Antibody Fv variants against a Streptomycetaceae carrier domain-containing protein

The target is a carrier domain-containing protein from Streptomycetaceae: MLTDRDVRELVAGVLELDVADVGIDKSFYGDLEMDSLHKAEFVVALERATGAEFDPADAARMDSVGDVMRLLHDRHQVP

The starting Fv, with VH and VL each numbered sequentially: VH: QITLKESGPTLVKPTQTLTLTCTFSGFSLDTFGSKVSWIRQPPGKALEWLASIDWLDRKTYNPSLKSRLTVTKDTSKNQVVLTMTNMDPVDTATYYCARTTNWYFDYWGQGTLVTVSS VL: DIQMTQSPSSLSTSVGDRVTITCRASQDISDFLAWYQQKPGKAPKLLIYDADSLQSGVASRFSGSGSGTDFTFTISSLQPEDVATYFCQQDAHKPYTFGQGTKLEIK

This is the structural model for those sequences.
């Protein structure tokens, strides 16, 4: 199961940032300047890390590490 | 049990290229979050992070040394290789490889002393 | 580069004493701070990560605290096997940097 630190590391790797710069509530688009290519790369990395598949609606919900953690939590707790 | 071991030459001449191999067991660089780093320690001085390579083949380098460093991996052999060009006597140090978790170094090899001398 | 400044540079104390070592970062590193033990001729050993989390297999007499720029490492009751150099390392910003160490000896 991924931790918030793990997700921060994935984002930092894709954006070539230090992990400390990827705050939990930072907007990927607005604060971290993630573009659509970065987002696609991040979603692929997340699928590899979790073994899950994420559709475009899921990807659209992912605009912060916090958003990703909530999405991952929702998918494992509610059948 | 996790182990790492550094191998390579212990004496190089100034301007030569150093190549060190880290051979490890007990984990794989195919595993999520796996990362191996090279760190050196000049005699009597602080440790200095050099380079890292992770499970996605992403490479990161200390900016002050970036032009001289190359790190690669061979996952099938559980090996990571560091190449450092244009060696100088100030590069004399013990070189370690270490398993890296969230940029802290939880398992270290025993280290290999590399002396750079004419 | 973030500079890590440790204090004191050396310390001599008795078995059973409480030991306190500090580390100051030149800028805010949140809790991205680790502590290591290194004995002569040996590789470092990770003791504490994320400022206050004890590494698996490490004795409970070791602890860490702090956030931001000021961090403290504590040995609650010094044992003979704790003679070593201790140093901090920040993992917030590249390049990841280390303190120069505190040499701990027993009187």
């Amino acid at each position: 199961m991924l931790t918030d630190r793990d997700v921060r590391e994935l984002v930092a790797g894709v954006l070539e940032l230090d992990v400390a710069d990827v705050g939990i509530d930072k907007s990927f688009y607005g604060d971290l300047e993630m573009d659509s290519l970065h987002k696609a790369e991040f979603v692929v990395a997340l699928e590899r890390a979790t073994g899950a598949e994420f559709d475009p609606a899921d990807a659209a919900r992912m605009d912060s590490v916090g958003d990703v953690m909530r999405l991952l939590h929702d998918r494992h707790q509610v059948p | 049990q996790i182990t790492l071991k550094e191998s390579g030459p212990t004496l190089v001449k100034p301007t030569q290229t150093l190549t060190l191999t880290c051979t490890f067991s007990g984990f794989s660089l195919d595993t999520f979050g796996s990362k191996v780093s090279w760190i050196r320690q000049p005699p009597g001085k602080a440790l200095e992070w050099l380079a890292s390579i992770d499970w996605l083949d992403r490479k990161t380098y200390n900016p002050s040394l970036k032009s001289r460093l190359t790190v690669t991996k061979d996952t099938s052999k559980n090996q990571v290789v560091l190449t450092m060009t244009n060696m100088d006597p100030v590069d004399t140090a013990t070189y370690y490889c270490a398993r890296t978790t969230n940029w802290y170094f939880d398992y270290w090899g025993q280290g290999t002393l590399v002396t750079v001398s004419s | 580069d973030i500079q890590m400044t440790q204090s004191p540079s050396s310390l001599s104390t008795s078995v059973g004493d409480r030991v306190t070592i500090t580390c100051r970062a030149s800028q805010d590193i949140s809790d991205f701070l680790a502590w290591y033990q290194q004995k002569p001729g040996k590789a470092p050993k990770l003791l504490i990560y994320d400022a206050d989390s004890l590494q698996s297999g490490v004795a409970s007499r070791f602890s860490g605290s702090g956030s931001g720029t000021d961090f403290t490492f504590t040995i609650s009751s010094l044992q003979p096997e704790d003679v070593a150099t201790y140093f901090c390392q920040q993992d917030a910003h590249k390049p990841y940097t280390f303190g120069q160490g505190t040499k701990l000896e027993i009187k």

All structures and binding outcomes here are computed predictions, not measurements.

1. With the starting Fv as the template, what does VL D91Y do? Predicted binding is reduced. In the template, this CDR-L3 aspartate forms a salt bridge with target R5. The tyrosine variant cannot be placed reliably, but losing a negative charge beside that arginine is a likely cause.

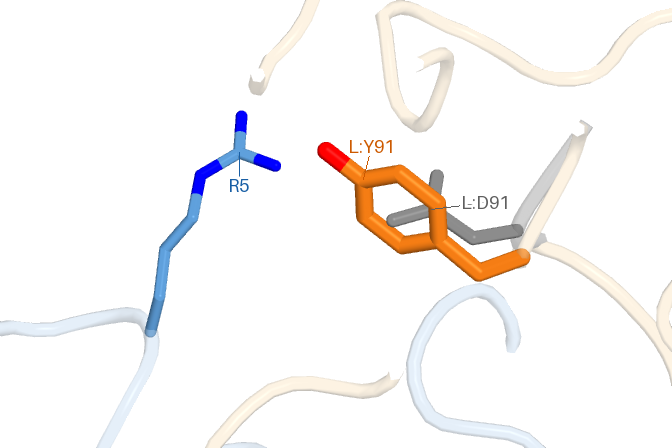
VL D91Y beside target R5, with the old side chain in gray, the new one in orange and target residues in blue. Only one of the repeated predictions is pictured each time, with dashes for its possible hydrogen bonds; some don't hold up in repeat predictions, and the text doesn't count them.

2. How does VL F32Y, in CDR-L1, compare with the template? It ranks lower. The phenylalanine rests against target R5, V19 and A20, and tyrosine adds only a hydroxyl. The new contacts are uncertain, but that polar group may be hard to fit or costly to bury.

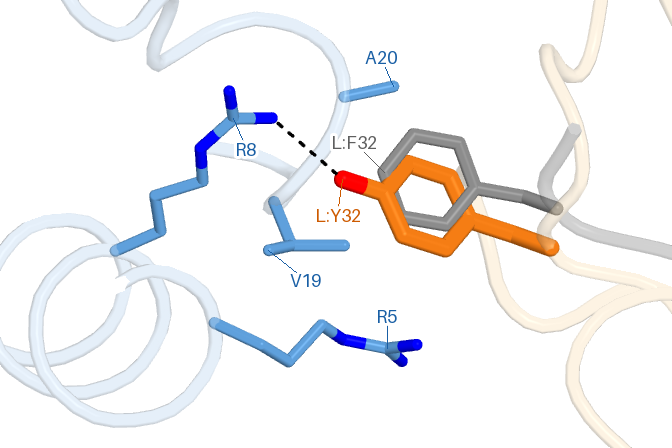
VL F32Y with target R5, R8, V19 and A20.

3. What follows from VL A92I in CDR-L3? The mutation is predicted to destabilize the complex greatly. The alanine only grazes target D18, V19 and A20, and no dependable structure emerges with isoleucine. Light contact need not mean spare room: a branched side chain may keep the loop from approaching the target.

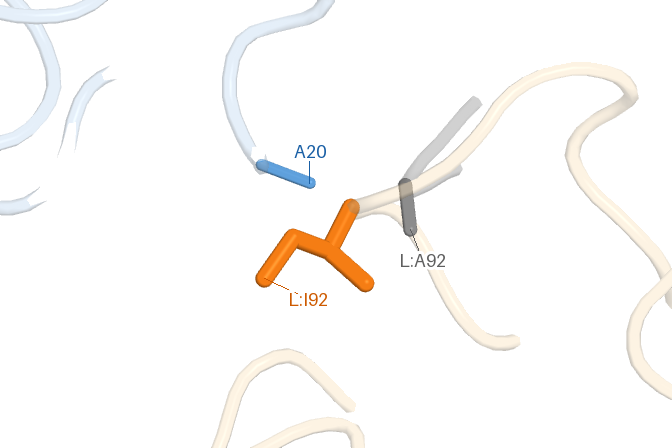
VL A92I next to target A20.

4. How does the pair VL F32Y/K94R fare? Predicted binding is reduced. Besides altering the ring against target R5, V19 and A20, it replaces a CDR-L3 lysine that holds target D18 through a salt bridge and a backbone hydrogen bond. Arginine keeps the charge, but its placement is unresolved. Since F32Y alone also ranks lower, the effect of K94R is unknown.

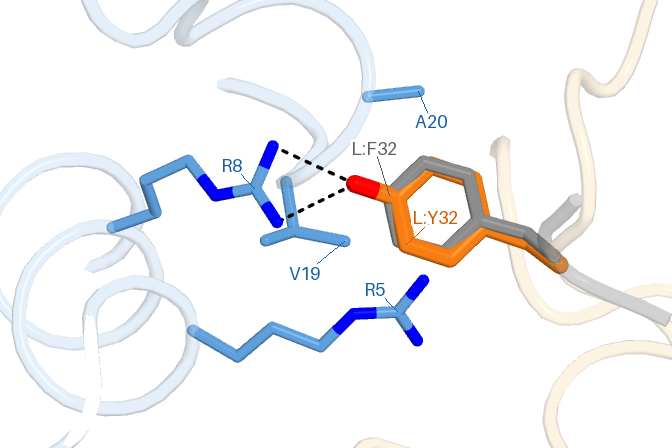
VL F32Y, from the paired mutation, with target R5, R8, V19 and A20.

5. Where does VL F32S rank? Far lower than the template. Serine is small and polar, with little surface to offer target R5, V19 and A20. The model settles on no clear binding mode, so lost ring packing is an inferred explanation.

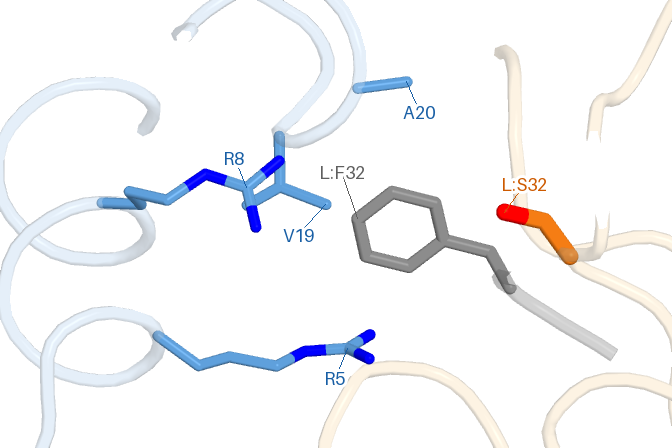
VL F32S among target R5, R8, V19 and A20.

6. What is the effect of VH W55D in CDR-H2? It is predicted to destabilize the complex. The tryptophan lies against target R48. Aspartate could in principle pair with that arginine, but no trustworthy structure shows it doing so, which suggests that a broad ring serves better here than an opposite charge.

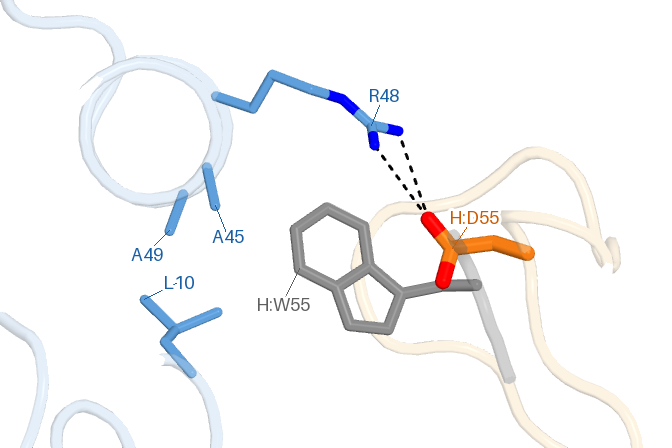
VH W55D with target L10, A45, R48 and A49.

7. What happens with VL F32D? Predicted binding is reduced. The ring that covers target R5, V19 and A20 is gone, and where the aspartate sits is unclear. Attraction to R5 might explain why the loss is milder than with serine. All the replacements tried here are more polar than phenylalanine, pointing to a preference for a nonpolar ring.

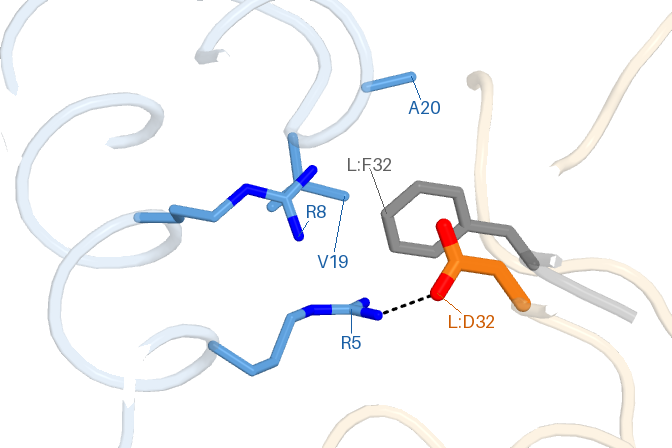
VL F32D near target R5, R8, V19 and A20.

8. Does VH R58N, in CDR-H2, alter predicted binding? It is essentially unchanged, and the template stays. The arginine packs against target G13, whereas asparagine hardly reaches it. Elsewhere, VL K94 gains a hydrogen bond to the backbone of target L17. Either the arginine contributes little or the new bond offsets its loss.

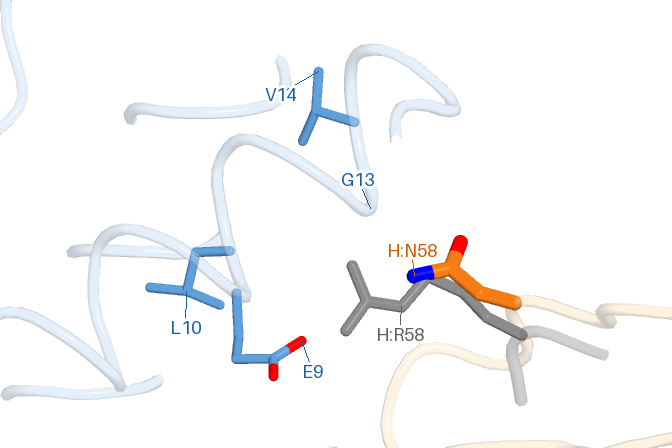
VH R58N with target E9, L10, G13 and V14.

9. What do the mutations VH R58H/N102Y do together? Predicted binding is greatly improved, and this variant becomes the template. Histidine keeps the arginine's contact with target G13. In CDR-H3, the asparagine packs only against target R5, while tyrosine spans R5, D6 and E9 and hydrogen-bonds to D6. That wider coverage of the helix is a plausible source of the gain, though this trial cannot separate the two mutations.

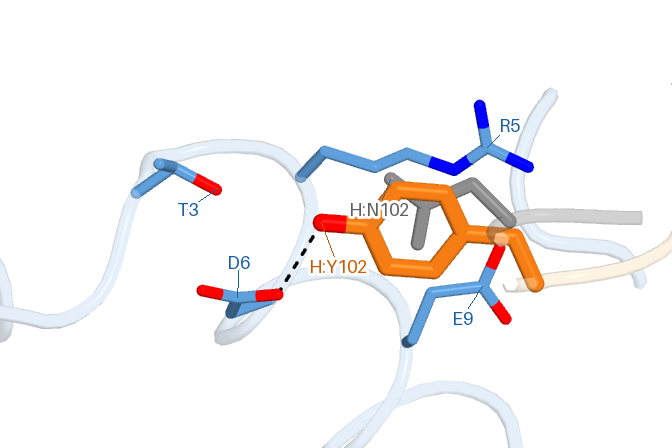
VH N102Y alongside target T3, R5, D6 and E9.

10. How does VL H93R, in CDR-L3, compare with this template? It ranks higher and is carried forward. The histidine touches and hydrogen-bonds to target D18. Arginine lies against target D18 and A20 and forms salt bridges with both D18 and D21. Its length and steady positive charge appear well suited to this acidic patch.

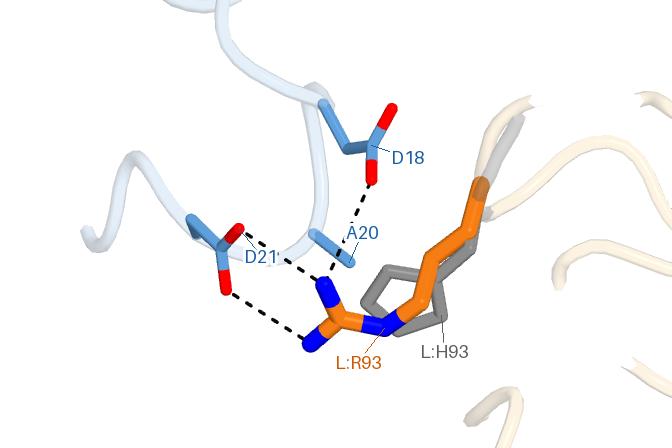
VL H93R with target D18, A20 and D21.

11. What does VH W103R, in CDR-H3, do to the complex? It is predicted to destabilize it strongly. The tryptophan hydrogen-bonds to target E9, whereas arginine brings a positive charge close to target R5. The salt bridge from VL D91 to R5 disappears, as does packing between VH W55 and target A49. Repulsion and these losses seem to outweigh a new VL D31 salt bridge to R5 and a VH H58 hydrogen bond to target E41.

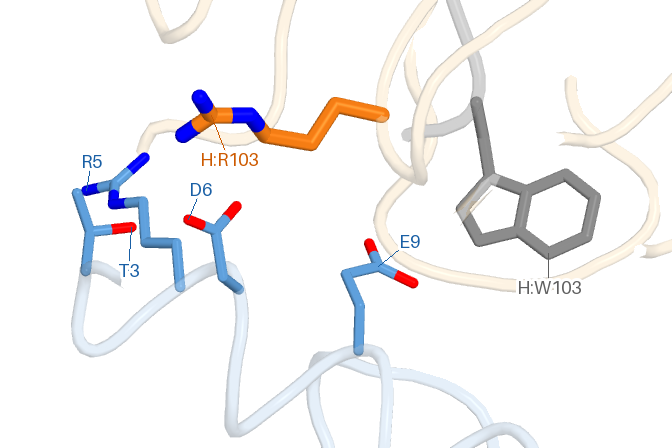
VH W103R with target T3, R5, D6 and E9.

12. How does VL R93N fare? Predicted binding is sharply reduced. The arginine bridges target D18 and D21 and touches A20, while asparagine is shorter and neutral. The variant's binding geometry is uncertain, but the result fits a need for reach and positive charge.

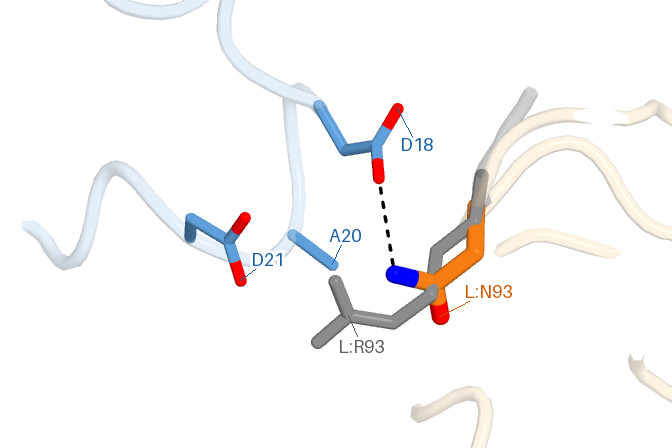
VL R93N beside target D18, A20 and D21.

13. Where does VH Y102D rank against the template? Much lower. The tyrosine's packing along target R5, D6 and E9 and its hydrogen bond give way to a carboxylate near D6, where like charges probably repel. VH F32, in CDR-H1, and VH W55 both pick up contact with target L10, apparently too little to compensate.

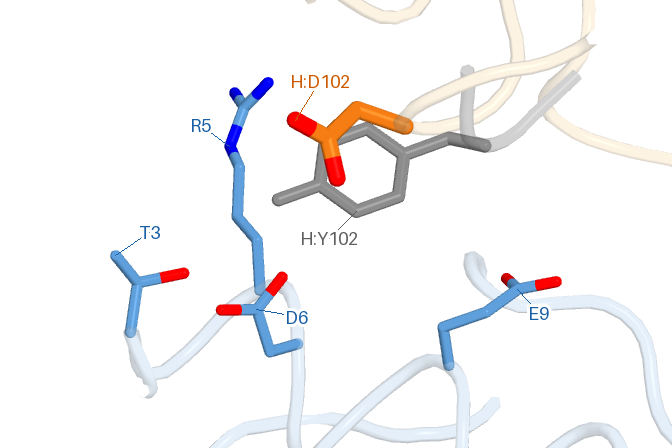
VH Y102D with target T3, R5, D6 and E9.

14. What comes of VH Y102N, which restores the starting residue? Predicted binding is reduced. Unlike tyrosine, the asparagine keeps no consistent contact with the target, although VH F32 gains packing against target L10 and VH H58 a hydrogen bond to target E41. This isolates a contribution from the tyrosine. The milder loss than with aspartate fits removing the ring without adding repulsion.

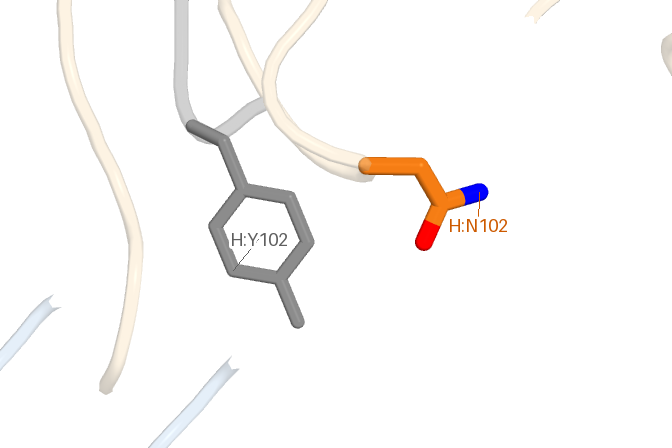
VH Y102N, with the earlier binder overlaid on the new pose and no target residue near enough to draw.

15. What is the effect of VH W103G? It is predicted to stabilize the complex and is kept. Glycine gives up the hydrogen bond to target E9 and only brushes target R5. Meanwhile, VL A92 gains a backbone-to-backbone hydrogen bond with target A20, and VL F32 loses its packing on that residue. The glycine's own contacts do not explain the gain; removing bulk may let the Fv settle differently.

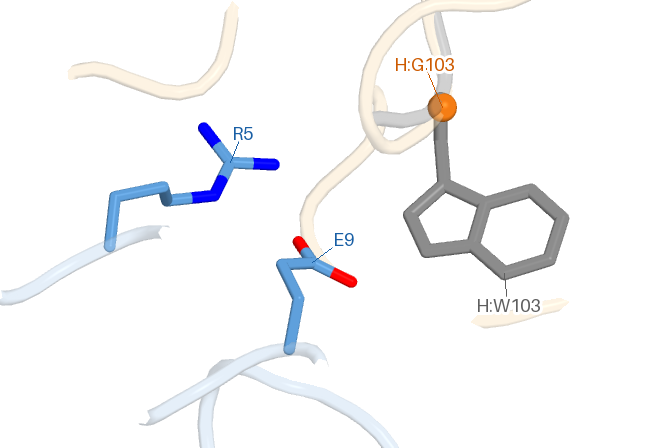
VH W103G near target R5 and E9.

The best design overall carries VH R58H/N102Y/W103G and VL H93R, and ranks far higher than the starting Fv: VH: QITLKESGPTLVKPTQTLTLTCTFSGFSLDTFGSKVSWIRQPPGKALEWLASIDWLDHKTYNPSLKSRLTVTKDTSKNQVVLTMTNMDPVDTATYYCARTTYGYFDYWGQGTLVTVSS VL: DIQMTQSPSSLSTSVGDRVTITCRASQDISDFLAWYQQKPGKAPKLLIYDADSLQSGVASRFSGSGSGTDFTFTISSLQPEDVATYFCQQDARKPYTFGQGTKLEIK

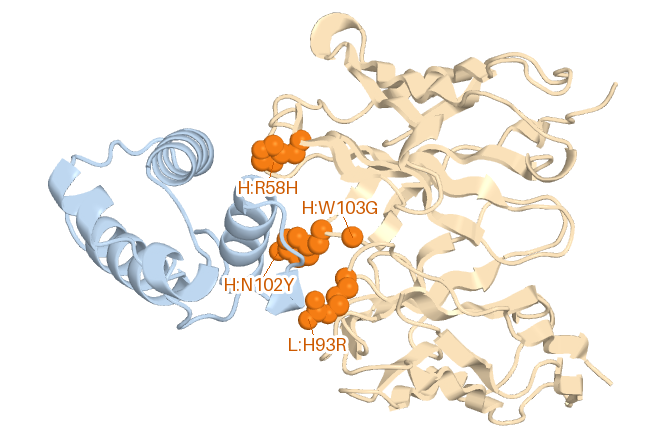
The final complex, with the target in pale blue, the binder in pale orange and side chains that differ from the start as orange spheres.

Against this target, the predictions favor surrounding target R5 with acids and rings. VL D50 (CDR-L2) and VL D91 supply salt bridges, VL F32 covers target R5 and V19, and VH Y102 lies along target R5, D6 and E9. At target D18 and D21, they favor long, positive side chains, with VL R93 reaching both and VL K94 holding D18. Small residues are preferred at VH 103 and at VL 92, whose backbone bonds to target A20.

VH rings and nonpolar side chains complete the confidently modelled interface. VH F32 meets target L2, D6 and A49, VH W55 meets target R48, and VH L56 meets target A45. VH H58 rests on target G13 and V14 and hydrogen-bonds to target E41, though its separate benefit is untested.

The predictions argue against positive charge at VH 103, negative charge at VH 102, bulk at VL 92 and polar replacements for VL F32. They also disfavor giving up the rings at VH 55 and VH 102 or the charges at VL 91 and VL 93.